The target is a bacterial 4Fe-4S dicluster domain-containing protein. Its binding site spans helices and cysteine-rich loops, forming a largely hydrophobic surface that also includes a glutamate and an arginine.

Target sequence: MNRIEINRKWCKGCGICAAFCPKKVLGLDEETEKATVVNQDECIACYMCELRCPDLAIKVIKEGDK

The starting binder, an antibody Fv: VH: QVQLVQSGAEVKKPGASVKVSCKASGYTFTPDIIHWVRQAPGQGLEWMGYILLEGNFAKYAQNFQDRVTMTRDTSISTAYMELSRLRSDDTAVYYCARDEFIGYGWIIYYWGQGTTVTVSS VL: DIVMSQSPSSLSASVGDRVTITCKSSQSLLFSKHGKYMLAWYQQKPGKSPKLLIYWGDKRASGVPDRFSGSGSGTDFTLTISSLQPEDFATYYCQQFLSGWTFGQGTKLEIK

Predicted starting complex, target first:
Amino acid sequence: MNRIEINRKWCKGCGICAAFCPKKVLGLDEETEKATVVNQDECIACYMCELRCPDLAIKVIKEGDK
Amino acid sequence: QVQLVQSGAEVKKPGASVKVSCKASGYTFTPDIIHWVRQAPGQGLEWMGYILLEGNFAKYAQNFQDRVTMTRDTSISTAYMELSRLRSDDTAVYYCARDEFIGYGWIIYYWGQGTTVTVSS
Amino acid sequence: DIVMSQSPSSLSASVGDRVTITCKSSQSLLFSKHGKYMLAWYQQKPGKSPKLLIYWGDKRASGVPDRFSGSGSGTDFTLTISSLQPEDFATYYCQQFLSGWTFGQGTKLEIK
């Protein structure tokens, strides 16, 4: 299973990662307004969220990688 | 059948502002990101920034940061680009554009028809 | 900021010719996660909006004739038209999308 790790200390809640996710794996938490994983099973490891995050708060881990 | 339909041509004087609209239709999936790209007469394409239609976030190219504002109205699927303190070298065709997800990446693919803005005294 | 340079700025060629347009970036466009280059080519005919031809450096977009091909690696990229047709009169732009979005200045292709 592909995974997404979010550093919530660095994330400032811009919403860019959700916007660049073609599978709606990411969203903004209603209370903290920071990035959160809502559909991890749908991640296709395209890395677009990691690439575009201005806060460097997102890491994508492809199935089979460490 | 994604379509981006822009507002009509504008003639402005130096110092004024212009606001160009871009109505999006025919989408089957999100997220919805609208880029703005301009092209001065006889010149190349220049990226100005993008806006999230589902969110309220915009990113501007450095050289437009102090003069451009991008907004949206999600109820009518419309993005707006406003450029203030116009000068003659802002005369250009202004395009809105949208990515398509192809080959595991977002690639600018859909373009509006362009809006000609002429700035002259 | 990644600077994109195209050459030539313009060229004239005859129907049936092989045409080569080059594009150079100020830094590598490799996206290491995919092993692919974040480089696209667009065609723009006079009075029309740009049209995507090539993405990932060498992948042809849907509906693009197979006479168009992209190649290159690192910082050096090439668009080739193997047998020029009259409808290929246009300006061609390369574009990087690794760090921001930056277009080359364009190459105007005129058909003799």

Binder residues carry H: for the heavy chain or L: for the light chain, and target residues have no prefix. Numbering runs sequentially along each chain rather than following an antibody scheme. All structures and outcomes here are computed predictions, not measurements. Each variant is compared with the parent sequence, the best design up to that point.

Q: What happens with H:W106I in CDR-H3 and L:F97N in CDR-L3?

A: The variant ranks far worse. In the parent sequence, H:W106 lies against F20, P22 and M48 and hydrogen-bonds to the F20 backbone, while L:F97 bonds to R52 through its own backbone. Isoleucine lacks tryptophan's broad ring and hydrogen-bond donor, which may matter. However, the variant cannot be placed reliably on the target, and neither change is tested alone.

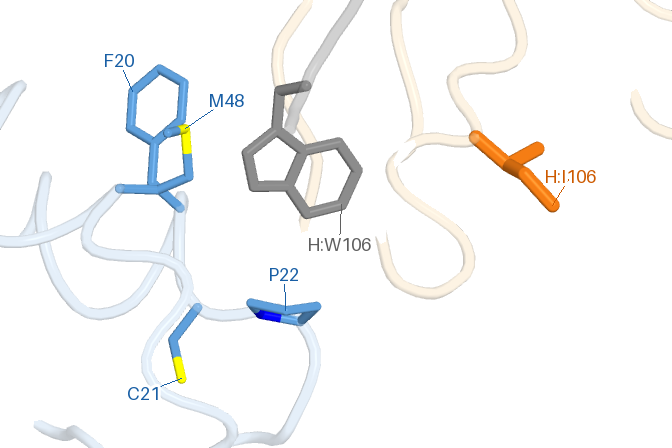
H:W106I is laid onto the parent's pose, with the old side chain gray, the new one orange, and target F20, C21, P22 and M48 blue. The close-ups each come from a single predicted structure, whose polar contacts are dashed; the description keeps to bonds found in a majority of the models.

Q: How does L:W101Y in CDR-L3 fare?

A: It ranks better and becomes the parent sequence. Tryptophan rests against F20 and R52, whereas tyrosine hydrogen-bonds to R52. A smaller ring tipped with a hydroxyl probably suits this polar neighbor well enough to outweigh the lost packing.

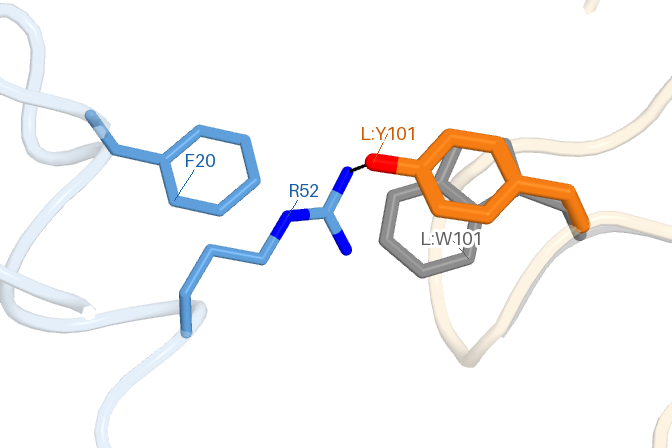
L:W101Y is shown with target F20 and R52.

Q: What comes of pairing H:I33Y in CDR-H1 with L:Y101Q in CDR-L3?

A: The pair ranks far worse. The parent sequence has H:I33 against A19 and F20, and L:Y101 bonded to R52. The variant's modelled placement is too uncertain to reveal new contacts. Tyrosine might crowd the surface around F20, or flexible glutamine might fail to hold R52.

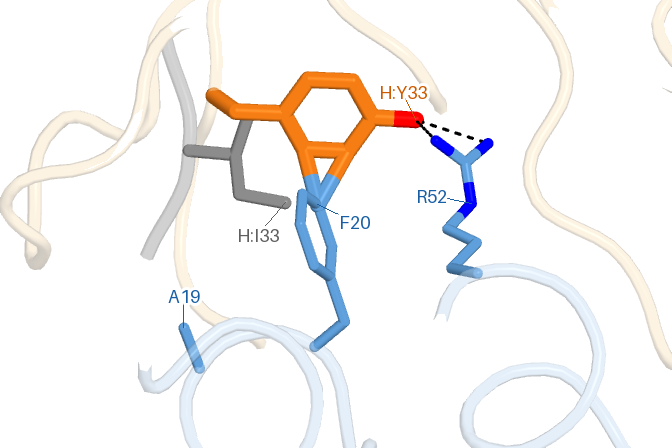
H:I33Y appears with target A19, F20 and R52.

Q: How do H:Y104L and H:W106I, both in CDR-H3, affect the design?

A: It ranks much worse. H:L104 keeps the contact with C46 but loses I44. H:I106 still meets F20 and M48, but gives up P22 and the hydrogen bond to the F20 backbone. The binder also shifts: L:H34 loses its bond and packing with C46, and L:M38 no longer sits snugly against L51. Together, the smaller side chains seem unable to hold the original pose.

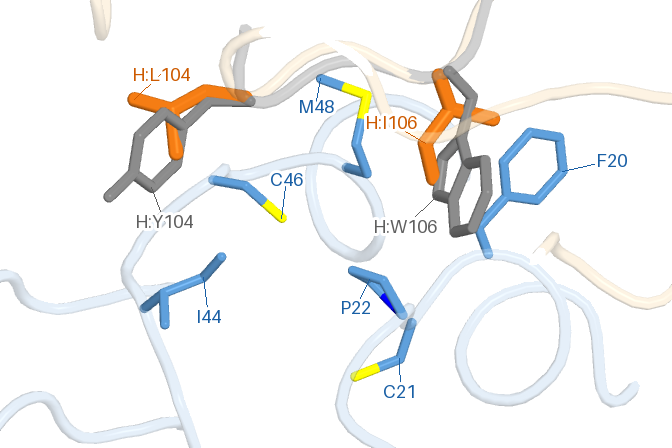
H:Y104L and H:W106I are drawn with target F20, C21, P22, I44, C46 and M48.

Q: What is the effect of H:I33V in CDR-H1 with H:Y104M in CDR-H3?

A: This variant ranks better, and both changes carry forward. H:V33 stays against F20 while letting go of A19, and H:M104 covers I44 and C46 as tyrosine does. An aromatic ring therefore appears unnecessary at H:104. Unbranched methionine may adapt to this patch more readily than leucine, though leucine is seen only alongside H:W106I. The contacts do not show which change brings the gain.

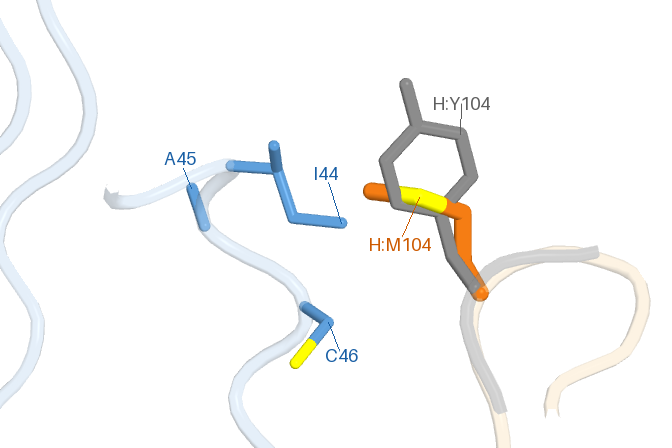
H:Y104M is shown beside target I44, A45 and C46.

Q: Where does H:Y50K in CDR-H2 leave the design?

A: It ranks far worse. In the current parent sequence, H:Y50 presses against F20. Lysine finds no lasting partner on the target, and the bond from L:Y101 to R52 disappears too. Replacing a ring with a charge beside a hydrophobic residue is probably costly, and the disturbance seems to reach the light chain.

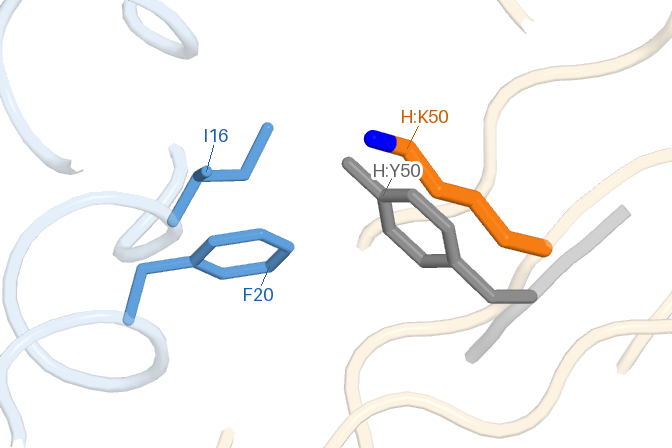
H:Y50K appears with target I16 and F20.

Q: How does H:G105T in CDR-H3 fare alongside L:S99Q in CDR-L3?

A: The combination ranks better and becomes the parent sequence. Glycine only grazes M48, while threonine supplies a side chain that settles against it. L:99 remains at the fringe of R52 with either residue, and L:M38 loses its packing against L51. The added contact with hydrophobic M48 is a plausible source of the gain, but the two changes are not separated.

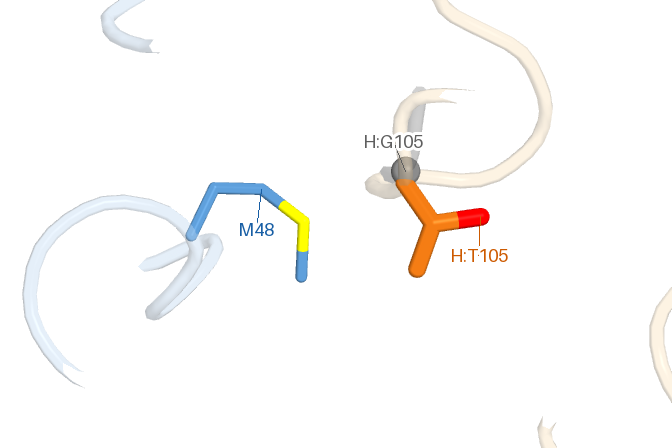
H:G105T is drawn with target M48.

Q: What does H:P31M in CDR-H1 do?

A: The ranking is about the same, so the parent sequence stays. Proline, which lies against F20 at this stage, gives way to a methionine that merely brushes A19. This suggests that the proline's contact contributes little.

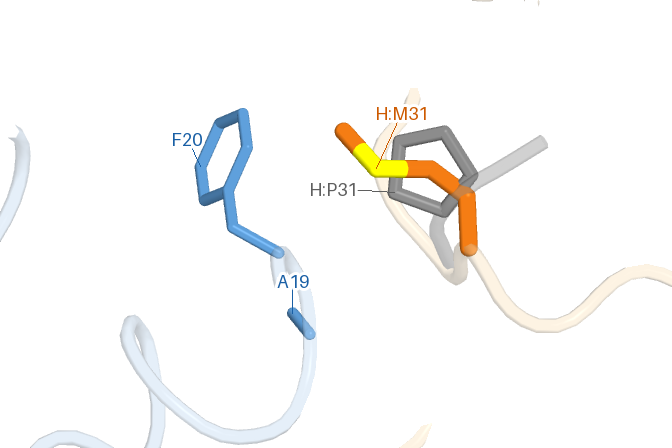
H:P31M is shown with target A19 and F20.

Q: What follows from L:Q99R in CDR-L3?

A: It ranks roughly level with the parent sequence and is not kept. Glutamine only skims R52, and arginine makes no consistent target contact. The new positive charge can presumably stay clear of R52, neither helping nor hurting.

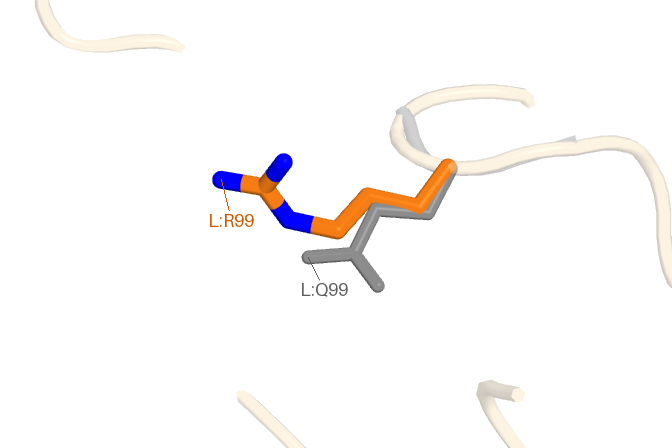
L:Q99R is shown with no target residue near enough to draw.

Q: How does the design respond to H:D99N in CDR-H3 plus L:M38D in CDR-L1?

A: It ranks far worse. H:99 grazes F20 before and after. L:M38 lightly touches M48 and L51, whereas aspartate brushes only L51, and the backbone bond from L:L98 to R52 is lost. A carboxylate near hydrophobic residues may be unfavorable, or removing the H:D99 charge may unsettle the binder's loops. This pair cannot distinguish the two.

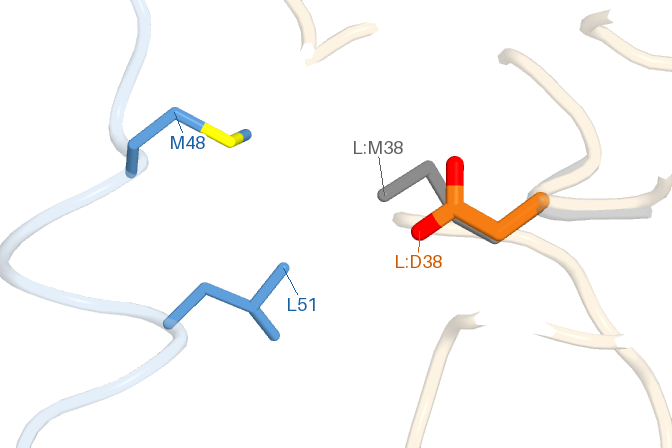
L:M38D appears with target M48 and L51.

Q: What happens when H:W106L in CDR-H3 accompanies L:Y101Q in CDR-L3?

A: The result ranks much worse. Leucine retains F20 and M48 but loses P22 and the bond to the F20 backbone, as isoleucine does. Glutamine drops the R52 bond without finding another stable contact, and H:L52 comes away from I16. Hydrophobicity alone may be insufficient at H:106, and polarity alone at L:101, although their shares of the loss are unknown.

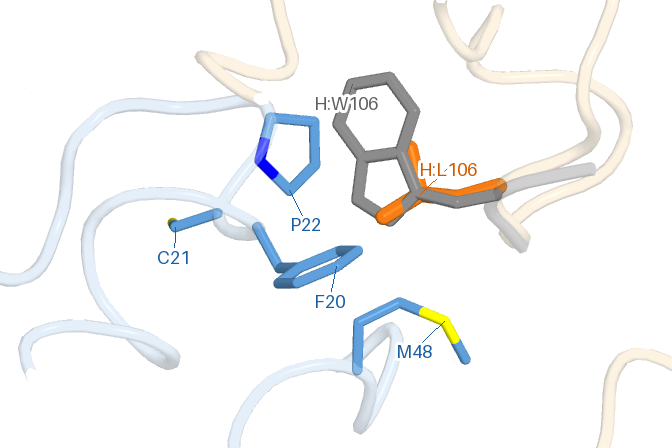
H:W106L is drawn with target F20, C21, P22 and M48.

Q: How does L:Q99W in CDR-L3 compare with the parent sequence?

A: It ranks about the same and is not carried forward. Tryptophan exchanges a glancing contact with R52 for packing against L51. That is a reasonable hydrophobic pairing, and the contacts do not explain why it brings no gain.

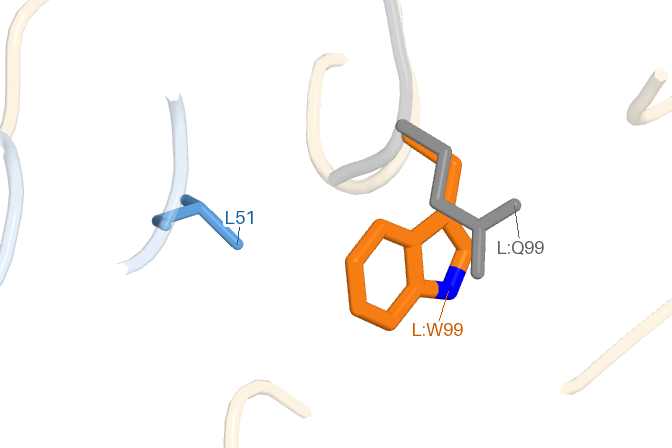
L:Q99W is shown beside target L51.

Q: What is the result of H:P31F in CDR-H1 with L:M38I in CDR-L1?

A: The variant ranks worse. H:F31 leans on A18 and A19 in place of proline's contact with F20. L:I38 keeps a faint touch on L51 but none on M48, and the backbone bond from L:L98 to R52 is lost. That bond vanishes in both variants that replace L:M38, hinting that methionine supports CDR-L3, but each also carries another change.

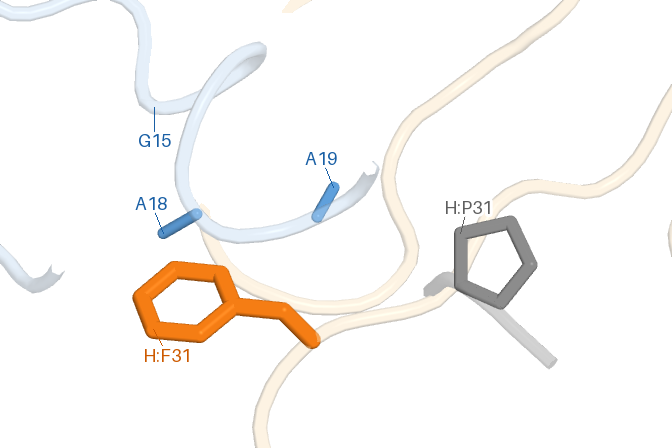
H:P31F is shown with target G15, A18 and A19, with the old binder laid onto the new pose.

Q: How does H:D32L in CDR-H1 turn out?

A: The ranking hardly moves, and the parent sequence is retained. Aspartate and leucine each just reach A19. With so little contact, this position seems indifferent to exchanging a charge for a hydrophobic group.

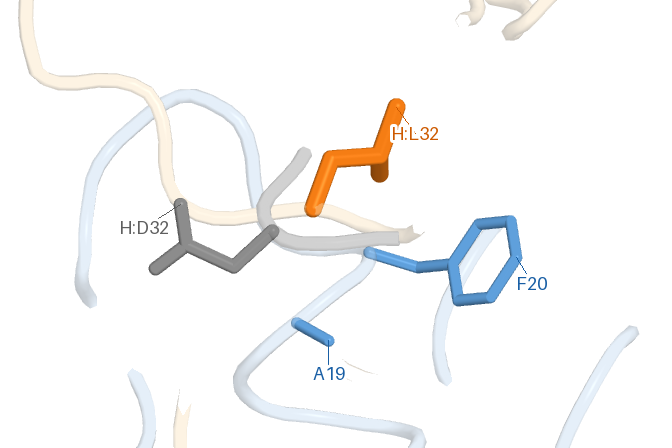
H:D32L appears with target A19 and F20.

Q: What do H:P31S in CDR-H1 and L:L98G in CDR-L3 do together?

A: They rank about even with the parent sequence, and neither is kept. H:S31 leaves F20 and only grazes A19. L:G98 loses the backbone bond to R52 and lightly touches L51. Meanwhile, H:D32 settles against A19 and L:M38 against L51. These gains may offset the losses, so losing the L:98 bond need not lower the ranking.

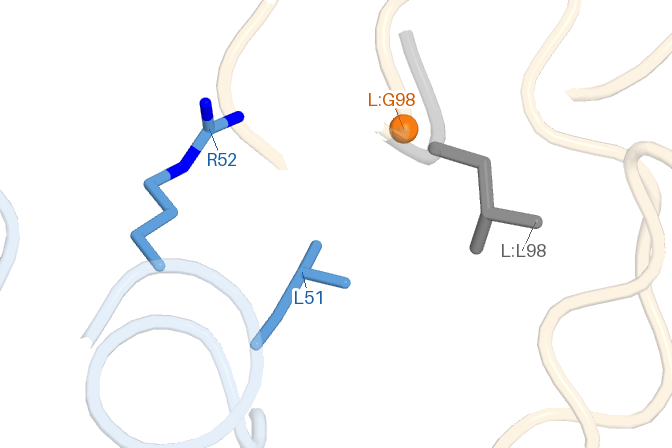
L:L98G is drawn with target L51 and R52.

Q: What comes of L:H34R in CDR-L1 combined with L:F97Y in CDR-L3?

A: The ranking is essentially unchanged, so the parent sequence stands. Histidine sits against C46 and bonds to its backbone, while arginine only skims A45, C46 and Y47. L:Y97 preserves the bond to R52, as is reasonable for an interaction made by the binder's backbone. L:M38 gains packing with L51, and H:T105 loses it with M48. The contacts do not fully explain why these shifts balance.

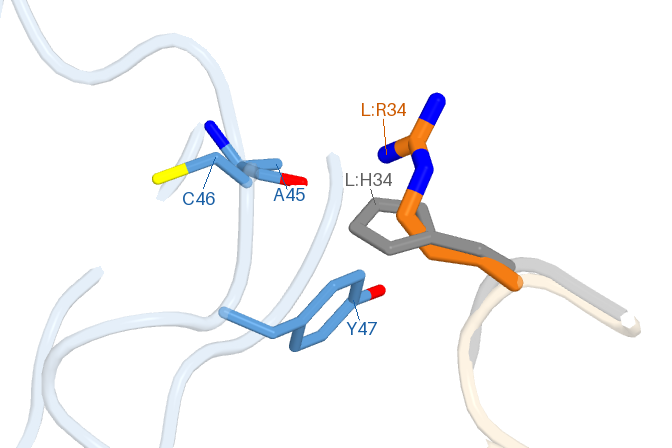
L:H34R is shown with target A45, C46 and Y47.

Q: What is the effect of H:F101L in CDR-H3?

A: It ranks worse. Phenylalanine spans P22, I44 and C46, whereas leucine reaches only P22. Since both are hydrophobic, the ring's breadth is probably what lets it bridge these two target loops.

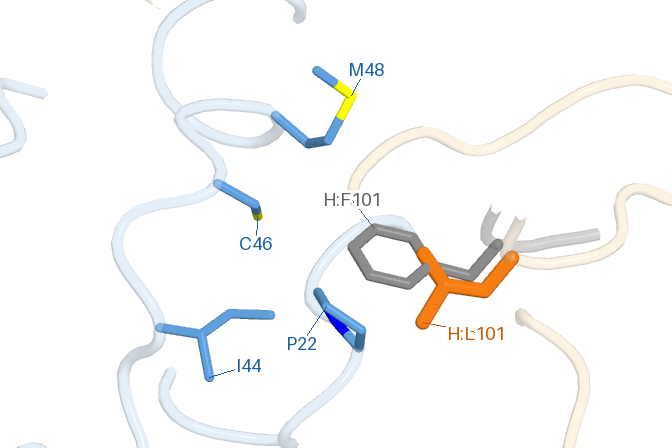
H:F101L appears with target P22, I44, C46 and M48.

The best design overall carries H:I33V, H:Y104M, H:G105T, L:S99Q and L:W101Y. It ranks far better than the starting binder, and its interface is predicted with confidence.

Final sequence: VH: QVQLVQSGAEVKKPGASVKVSCKASGYTFTPDVIHWVRQAPGQGLEWMGYILLEGNFAKYAQNFQDRVTMTRDTSISTAYMELSRLRSDDTAVYYCARDEFIGMTWIIYYWGQGTTVTVSS VL: DIVMSQSPSSLSASVGDRVTITCKSSQSLLFSKHGKYMLAWYQQKPGKSPKLLIYWGDKRASGVPDRFSGSGSGTDFTLTISSLQPEDFATYYCQQFLQGYTFGQGTKLEIK

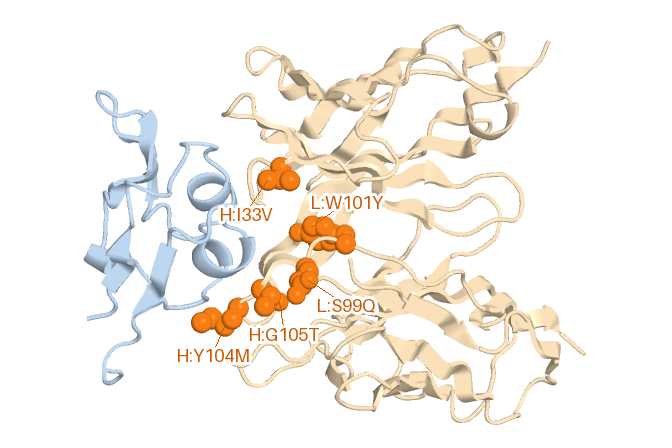
The whole final complex shows the target in pale blue and the binder in pale orange, with side chains that differ from the start as orange spheres.

For this target, the predictions favor a binder that covers F20, P22, I44, C46 and M48 with aromatic and other hydrophobic side chains. Single changes support tyrosine at H:50 against F20 and phenylalanine at H:101 across the loops. Paired changes point to tryptophan at H:106, where it combines broad packing with a bond to the target's backbone. They also support small valine at H:33, flexible methionine at H:104 and threonine at H:105. On the light chain, tyrosine is favored at L:101 as a hydrogen-bond partner for R52.

The modelled interface also includes H:L52 and H:F57 around I16, L:F31 against Y47, M48 and L51, and a salt bridge from L:K33 to E50, though none of these is varied. L:99 and H:32 appear tolerant, as does H:31 for methionine or serine. The predictions argue against lysine at H:50 and leucine at H:101. With less certainty, because these changes come in pairs, they also disfavor aliphatic residues at H:106, a bulky ring at H:33, glutamine at L:101 and replacing L:M38.